Substitutions in a nanobody against calpastatin

The target is calpastatin, possibly just one domain of it: MTDSTDPHDLNRFVAAQRDAYDQALAELRAGRKRSHWMWYIFPQIEGLGFSALSRRYAITDRAEAEAYLRHPLLGTRLRECAEAVLAIDGRSAREILGAPDDRKLRSCATLFAGVSAPGSVFHRLLDRYFDGQPDPRTACRLGQGPGEASSGG

The starting binder is a nanobody, numbered sequentially along its chain: QVQLVESGGGSVQAGGSLRLSCAASGVTVSDSGMGWFRQAPGKQREFVAAIPPGRGEPYYADSVKGRFTITRDNAKNTMYLQMDSLKPEDTAVYYCNADTLNEGGDSGEYWGQGTQVTVSS

Folding the sequences together gives this model.
């Protein structure tokens, strides 16, 4: 439900994580994703996935990403999961997450690095797993804002 | 190999009901994000309903809330869409959608071929 106290409906993430968060974090700490939670643990910007869940848990724009990080539960959890991934030794993002969830991690890290100070955990994810290379589709969409009709490429 | 097969479409009068099925193979419905989309002639495909994996709550497009119910039967590996109080504007091809992990640990988005629903006034 969207209202003036939650204009982005961030509660959709709180609800989705209620029963899934502990398992997701445990899998990350064990070094390998084994159940399907990517959409609401490492969200992506809108326009990258087209399944029902990809669209439900897409982040619309910079303002929503900023609100997500400021959220006392969701921001804390996203940073905690990012740190858990950084703590894994000797595995690539592909070995941890599989494909294309490895690329979804890059997209998520690009999005939240874009609304964080340099040196954030999201910048460190890009450095550690993606040679410092942001996801160009996410970077483009952050510059475009929600709903504009520039090329979908 | 992932396959989603929709069935249960047909023609009904306004106010009637239909139940759509999406039988899945190569994926486990309870471990997947499952959903329904629809596409009327000349329009873009639009979201109808979805159910997250596990114990997550279903959610619906505003246009169908209170009339449509998405469920799944894990024993039959099948998702359903119960459509009640149907209106002519519900006329469309309905598509099943899955977002899931494959046997190799990779994820994917999968679509069925669609089933026609026609609601006459």
């Amino acid at each position: 439900m969207t209202d003036s106290t939650d204009p982005h409906d961030l509660n959709r993430f709180v609800a989705a994580q209620r029963d899934a968060y502990d398992q997701a974090l445990a899998e990350l700490r064990a070094g390998r994703k084994r159940s399907h939670w990517m959409w609401y643990i490492f969200p992506q910007i809108e326009g990258l996935g087209f399944s029902a869940l990809s669209r439900r848990y897409a982040i619309t724009d910079r303002a929503e990403a900023e609100a997500y990080l400021r959220h006392p539960l969701l921001g804390t959890r996203l940073r905690e999961c990012a740190e858990a991934v950084l703590a894994i030794d000797g595995r690539s993002a592909r070995e941890i997450l599989g494909a294309p969830d490895d690329r979804k991690l890059r997209s998520c890290a690009t999005l939240f690095a874009g609304v964080s100070a340099p040196g954030s955990v999201f910048h460190r994810l890009l450095d550690r797993y993606f040679d410092g290379q942001p996801d160009p589709r996410t970077a483009c969409r952050l510059g475009q804002g929600p709903g504009e009709a520039s090329s979908g490429g | 190999q992932v396959q989603l097969v929709e069935s249960g479409g047909g023609s009904v009068q306004a106010g009637g009901s239909l139940r759509l099925s999406c039988a899945a193979s190569g994926v486990t419905v309870s471990d997947s994000g499952m959903g329904w989309f629809r596409q009327a002639p000349g329009k873009q495909r639009e979201f109808v309903a979805a159910i997250p994996p596990g114990r997550g709550e279903p959610y619906y497009a505003d246009s169908v809330k209170g009339r449509f119910t998405i469920t799944r039967d894990n024993a039959k590996n099948t998702m359903y869409l119960q459509m009640d109080s149907l209106k002519p504007e519900d006329t469309a091809v309905y598509y099943c959608n899955a977002d899931t992990l494959n046997e190799g640990g990779d994820s994917g988005e999968y679509w069925g071929q669609g089933t026609q629903v026609t609601v006459s006034s």

The site combines a helical patch of the target, including Trp39, Ala52, Leu53 and Arg56, with loops carrying His36, Ser51 and Ala99. The nanobody's framework residues Phe37 and Phe47 and its CDR2 cover the helical patch, while CDR3 reaches the loops. All structures and binding changes here come from computation, with nothing measured. Each mutant is compared with the parent sequence, meaning the best design up to that point.

We begin in CDR3 with Asp99Gln + Gly105Asn. Asp99 hydrogen-bonds to the target's His36, Trp39 and Ser51, while Gly105 grazes target Leu97 and Gly98. The computed outcome is strongly negative for binding, and no reliable pose emerges. A longer, neutral glutamine may not reproduce the aspartate's bonds, though Asn105 could share the blame.

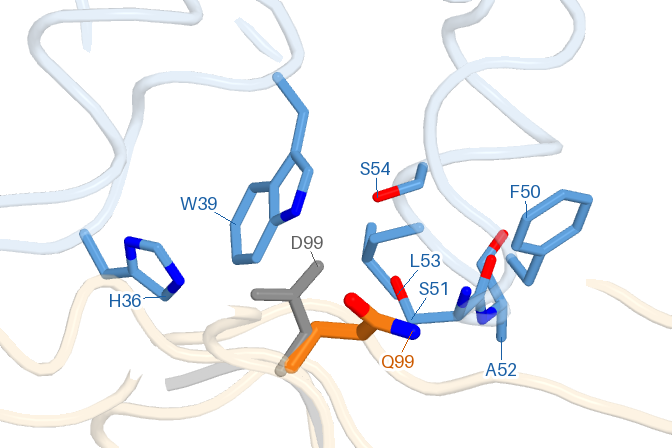
Asp99Gln overlaid on the parent's pose near target His36, Trp39 and Ser51, with the old side chain gray, the new one orange and target residues blue. Dashes in these pictures mark polar contacts in a single prediction; the discussion ignores those that don't recur across predictions.

Asn97Ser + Leu101Ile + Ser107Glu stays in CDR3. Asn97 bonds to the backbone of target Ala52, Leu101 rests on target Ser35 and His36, and Ser107 bonds to target Ala99 and Asp101. With these substitutions, the binder is predicted to fall far short of the parent sequence. It has no dependable placement, but a glutamate beside the target's Asp101 suggests charge repulsion as one cause.

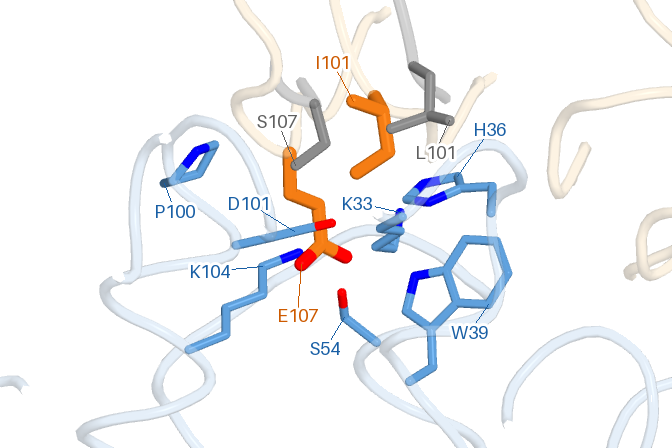
Ser107Glu and Leu101Ile overlaid on the parent's pose near target His36, Pro100 and Asp101.

Tyr59Phe + Ser107Thr revisits that serine and alters CDR2's Tyr59, which lies against target Arg56 and bonds to the backbone of target Ala52. The prediction places this mutant above the parent sequence, and both substitutions are carried forward. Phe59 gives up the hydrogen bond but packs against target Leu53 as well as Arg56. Thr107 keeps the serine's bonds and adds contact with target His36. Extra nonpolar packing at either position could explain the gain.

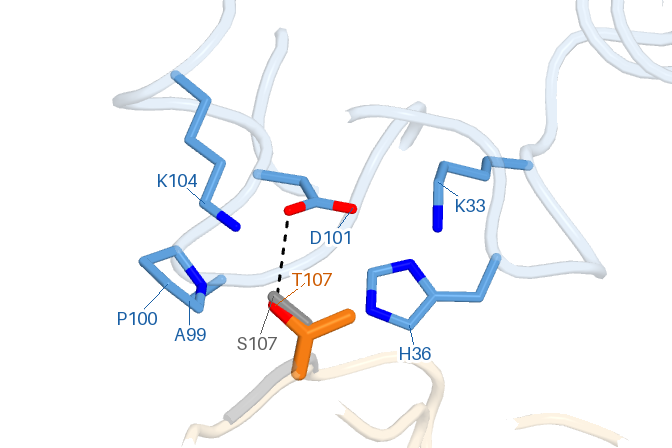
Ser107Thr near target His36, Ala99 and Asp101.

In Pro53Val + Gly104Glu, the CDR2 proline sits against target Trp39, and the CDR3 glycine makes a backbone hydrogen bond to target Arg32. The modelled effect on binding is sharply negative, with no credible pose. Proline and glycine both have unusual backbone preferences, so either replacement may distort its loop.

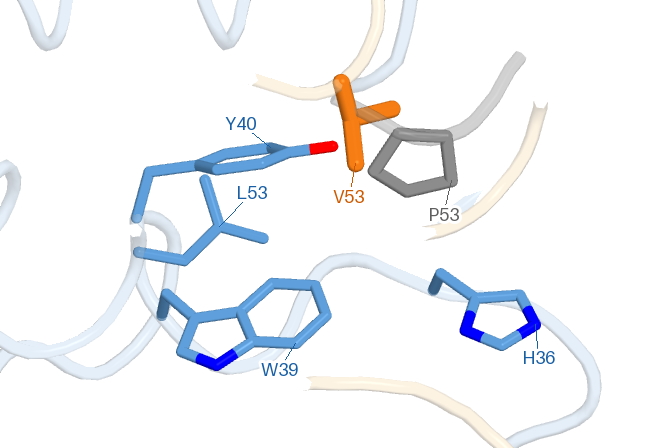
Pro53Val near target His36, Trp39 and Leu53.

Phe59Ile + Glu109Met replaces the ring lying on target Leu53 and Arg56, along with a CDR3 glutamate that bonds to target Ser54 and the backbone of Phe50 and Ser51. This binder is expected to underperform the parent sequence badly, and its position is uncertain. Methionine cannot stand in for a carboxylate's hydrogen bonds, and isoleucine lacks a flat face, so both are suspects.

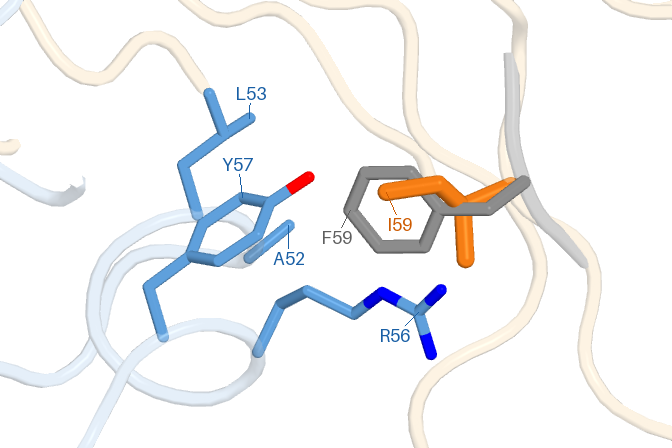
Phe59Ile overlaid on the parent's pose near target Ala52, Leu53 and Arg56.

Phe59Glu + Thr107Trp changes the same ring and the threonine tucked among target His36, Ala99 and Asp101. Modelling puts the mutant far below the parent sequence, without a trustworthy pose. Glutamate probably suits the surface of target Leu53 poorly despite the nearby Arg56, and tryptophan may be too large for the threonine's place.

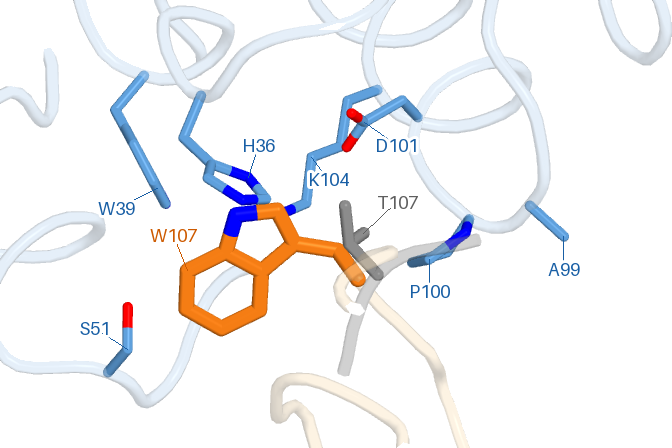
Thr107Trp near target His36, Ala99, Pro100 and Asp101.

Ala50Glu + Leu101Phe pairs a CDR2 alanine that brushes target Ala52 and Leu53 with the leucine on target Ser35 and His36. The computed result is heavily negative for binding, and the complex is not placed reliably. A charge beside that nonpolar patch could be costly, as could a rigid ring in place of leucine.

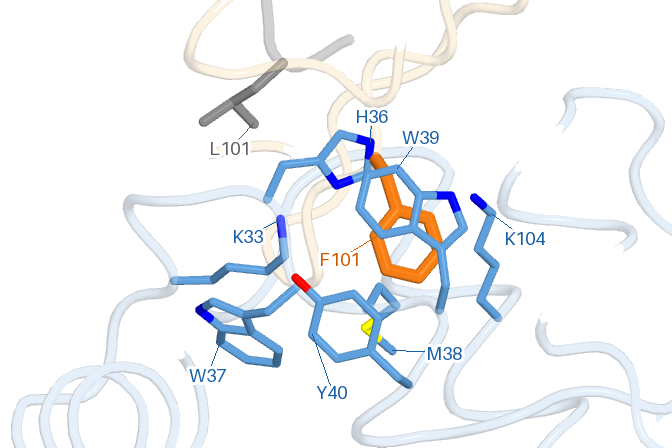
Leu101Phe overlaid on the parent's pose near target Lys33, His36 and Trp39.

Ser30Arg + Gly108Ala alters residues in CDR1 and CDR3 that have no consistent contact with the target. With this pair, the binder is predicted to outbind the parent sequence, and both substitutions are kept. Neither new residue makes a consistent contact either, while Asp99 loses its packing on target Ser51 and Thr107 its bond to target Asp101. The contacts do not explain the gain, although alanine might stiffen CDR3.

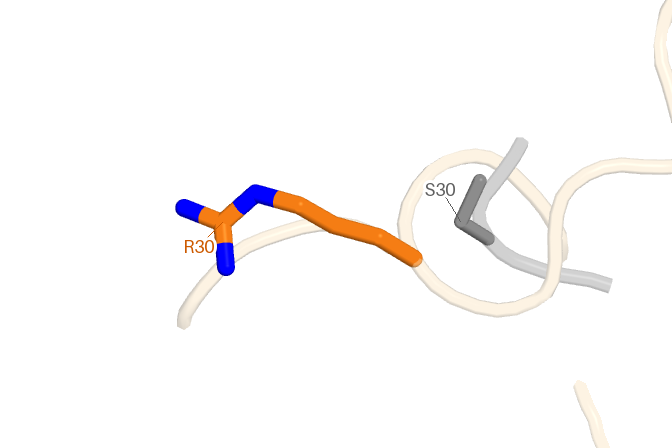
Ser30Arg, with no target residue close enough to be drawn.

Pro53Phe + Asp106Gln changes the proline on target Trp39 and a CDR3 aspartate that, in this parent, forms a salt bridge with target Arg94 and bonds to the backbone of target Ala99. The mutant's predicted binding lies far below the parent's, and no convincing pose is found. Glutamine cannot form that salt bridge, and phenylalanine may crowd the tryptophan.

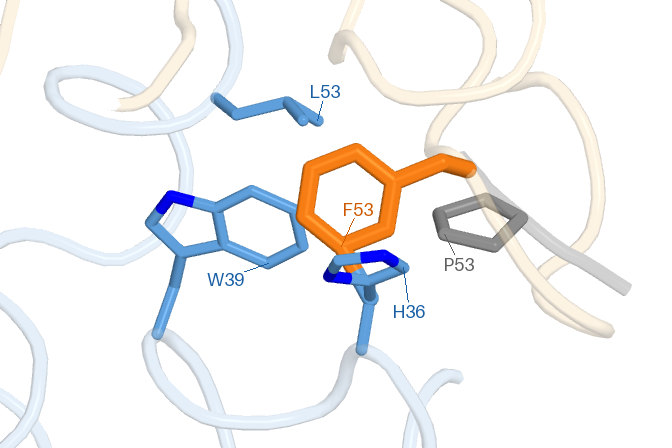
Pro53Phe near target His36, Trp39 and Leu53.

In Arg55His + Gly105Thr, CDR2's Arg55 lies against target Asp19, and Gly105 skims target Leu97 through Ala99. The computed change is negative for binding. Yet His55 adds a hydrogen bond to Asp19, and Thr105 packs on Leu97 and Gly98 while its backbone bonds to target Lys33. The binder's Asp99, however, loses its backbone bond to target His36, so the new contacts may come at the cost of shifting CDR3.

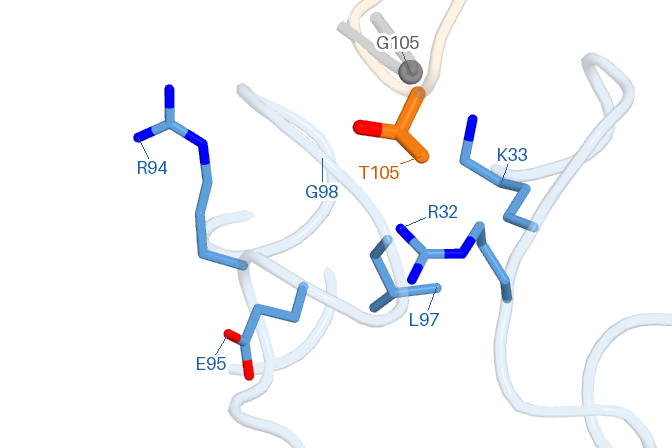
Gly105Thr near target Lys33, Leu97 and Gly98.

Pro52Glu + Phe59Ala replaces two CDR2 residues that both touch target Leu53, with Phe59 also covering target Ala52 and Arg56. Carrying these, the binder is expected to trail the parent sequence by a wide margin. Glu52 reaches target Ala16, Leu53 and Tyr57, bonding to the tyrosine, and Asp99 regains contact with target Ser51, but Ala59 retains only Arg56. Losing the ring and putting a charge on a nonpolar surface probably outweigh the additions.

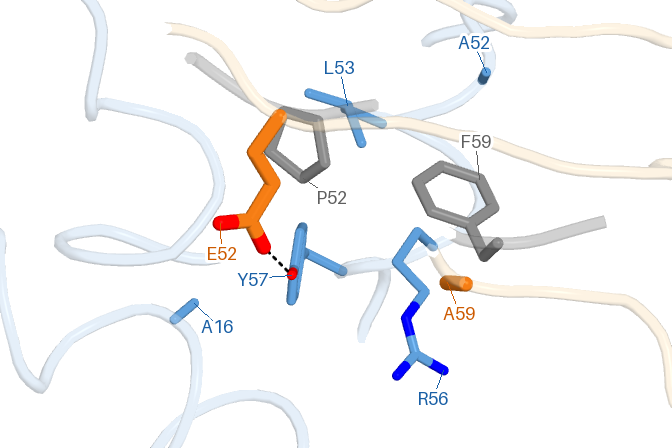
Pro52Glu and Phe59Ala near target Ala16, Leu53, Arg56 and Tyr57.

Gly33Ile + Pro53Met + Leu101Lys involves all three CDRs. Gly33 lightly touches target Trp39 and Leu53, Pro53 meets Trp39, and Leu101 lies along target Arg34 through His36. The model ranks this mutant far below the parent sequence. The nanobody adopts a different pose, with Ile33 against target His36, Trp39 and Leu53, Met53 making no lasting contact, and Lys101 over at target Pro100. Bulk at position 33 may force the move, but its effect cannot be separated from the others.

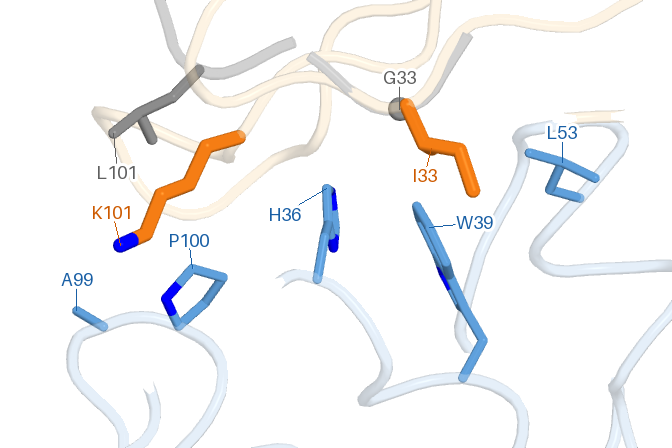
Leu101Lys and Gly33Ile near target His36, Trp39 and Pro100, with the old binder overlaid on the new pose.

In Asp31Pro + Leu101Pro + Thr107Lys, CDR1's Asp31 just reaches target His36, which Leu101 and Thr107 both pack against. The predicted outcome is strongly negative for binding, with no settled pose. The substitutions alter three neighbors of one histidine, and the prolines may also strain their loops.

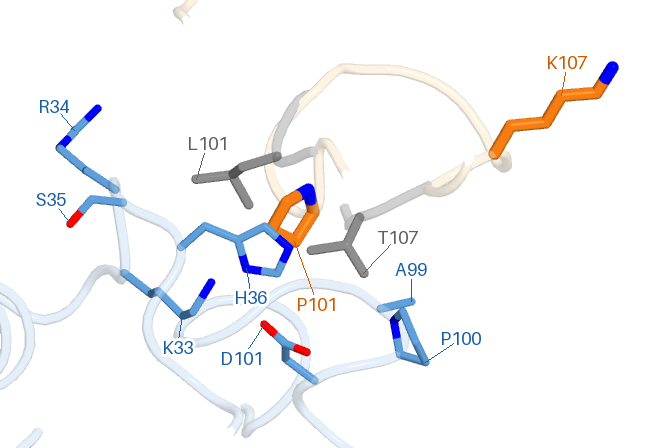
Leu101Pro and Thr107Lys overlaid on the parent's pose near target Ser35, His36 and Ala99.

Phe59Trp + Asp99Gly + Thr107Ser changes the ring on the helical patch, the aspartate contacting target His36 and Trp39, and the threonine beside His36. This binder is predicted to do much worse than the parent sequence, and its placement is unreliable. Serine served at 107 in the starting design, so the missing aspartate side chain or the larger ring is the likelier cause.

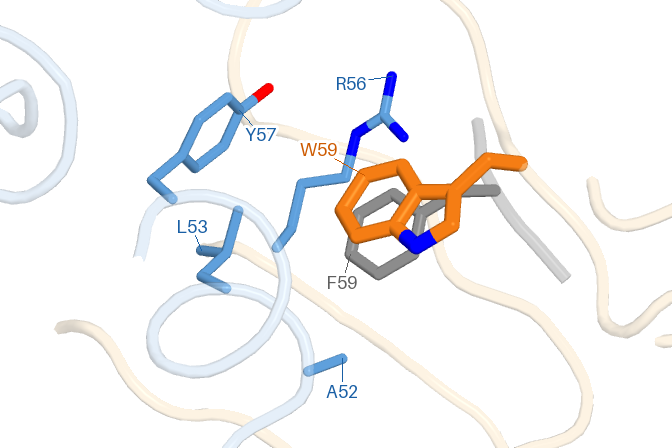
Phe59Trp near target Ala52, Leu53, Arg56 and Tyr57.

Arg55Tyr + Thr107Asn replaces the arginine on target Asp19 and the threonine that touches target His36 and bonds backbone to backbone with target Ala99. Predicted binding is about level with the parent sequence, which stays unchanged. Tyr55 still lies against Asp19. Asn107 keeps the backbone bond and trades His36 for packing on target Pro100 and a bond to target Asp101. This suggests that position 55 needs no positive charge and that 107 accepts another compact polar residue.

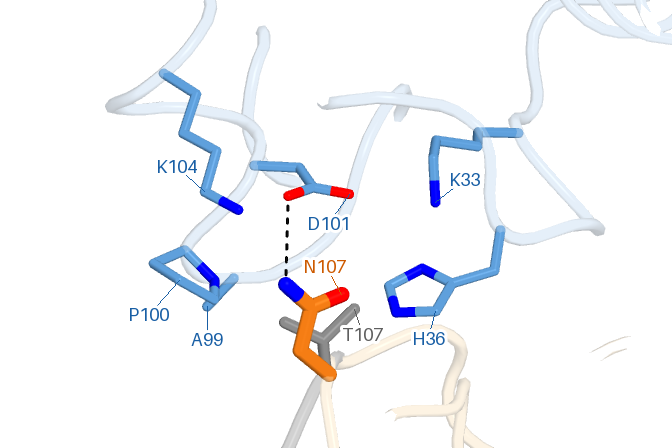
Thr107Asn near target His36, Ala99, Pro100 and Asp101.

Pro52Ile + Arg55Ser + Glu57Leu reworks CDR2, where Pro52 touches target Leu53, Arg55 touches target Asp19, and Glu57 has no regular partner. The computed outcome is positive for binding, and all three are kept. Ile52 spans target Ala16, Leu53 and Tyr57, Leu57 picks up target Ala15, and Ser55 only grazes Asp19. Isoleucine reaches the same residues that Glu52 did without bringing a charge, so broader hydrophobic contact is a plausible reason, though no substitution is isolated.

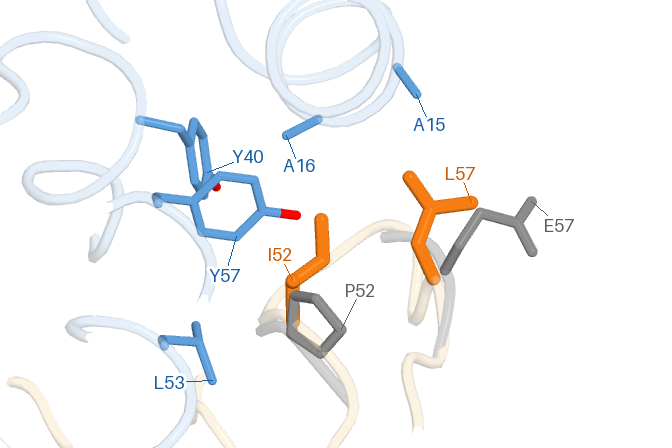
Pro52Ile and Glu57Leu near target Ala15, Ala16, Leu53 and Tyr57.

That mutant is the best of the run, with a confidently modelled interface and predicted binding far above the start. It carries Ser30Arg + Pro52Ile + Arg55Ser + Glu57Leu + Tyr59Phe + Ser107Thr + Gly108Ala.

Its sequence is: QVQLVESGGGSVQAGGSLRLSCAASGVTVRDSGMGWFRQAPGKQREFVAAIIPGSGLPFYADSVKGRFTITRDNAKNTMYLQMDSLKPEDTAVYYCNADTLNEGGDTAEYWGQGTQVTVSS

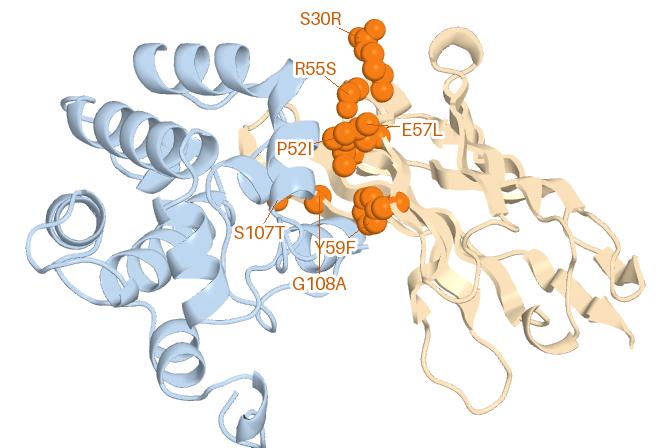
The final complex, with the target pale blue, the binder pale orange and side chains that differ from the start as orange spheres.

Every mutant combines substitutions, so preferences at single positions remain inferences. The predictions favor hydrophobic cover over the target's helical patch: binder Phe37 and Phe47 on target Ala52, Phe59 on Ala52, Leu53 and Arg56, Ile52 on Ala16, Leu53 and Tyr57, and Leu57 on Ala15. Around the target's His36 and Trp39, they favor keeping the binder's Pro53 and Leu101 for packing and Asp99 for hydrogen bonding. Beside target Ala99, they favor binder Asp106 and a compact polar residue at 107, such as threonine or asparagine, whose backbone pairs with the target's. Binder position 55 appears comparatively tolerant.

The predictions argue against acidic residues at binder positions 50, 52 and 59, against trading Phe59 for a nonaromatic residue or tryptophan, and against bulky or charged residues at 107. Mutants that replace the binder's Gly33, Gly104, Gly105 or Glu109 also fare poorly, so new contacts seem worth adding only where the existing hold on the target's His36 and helical patch survives.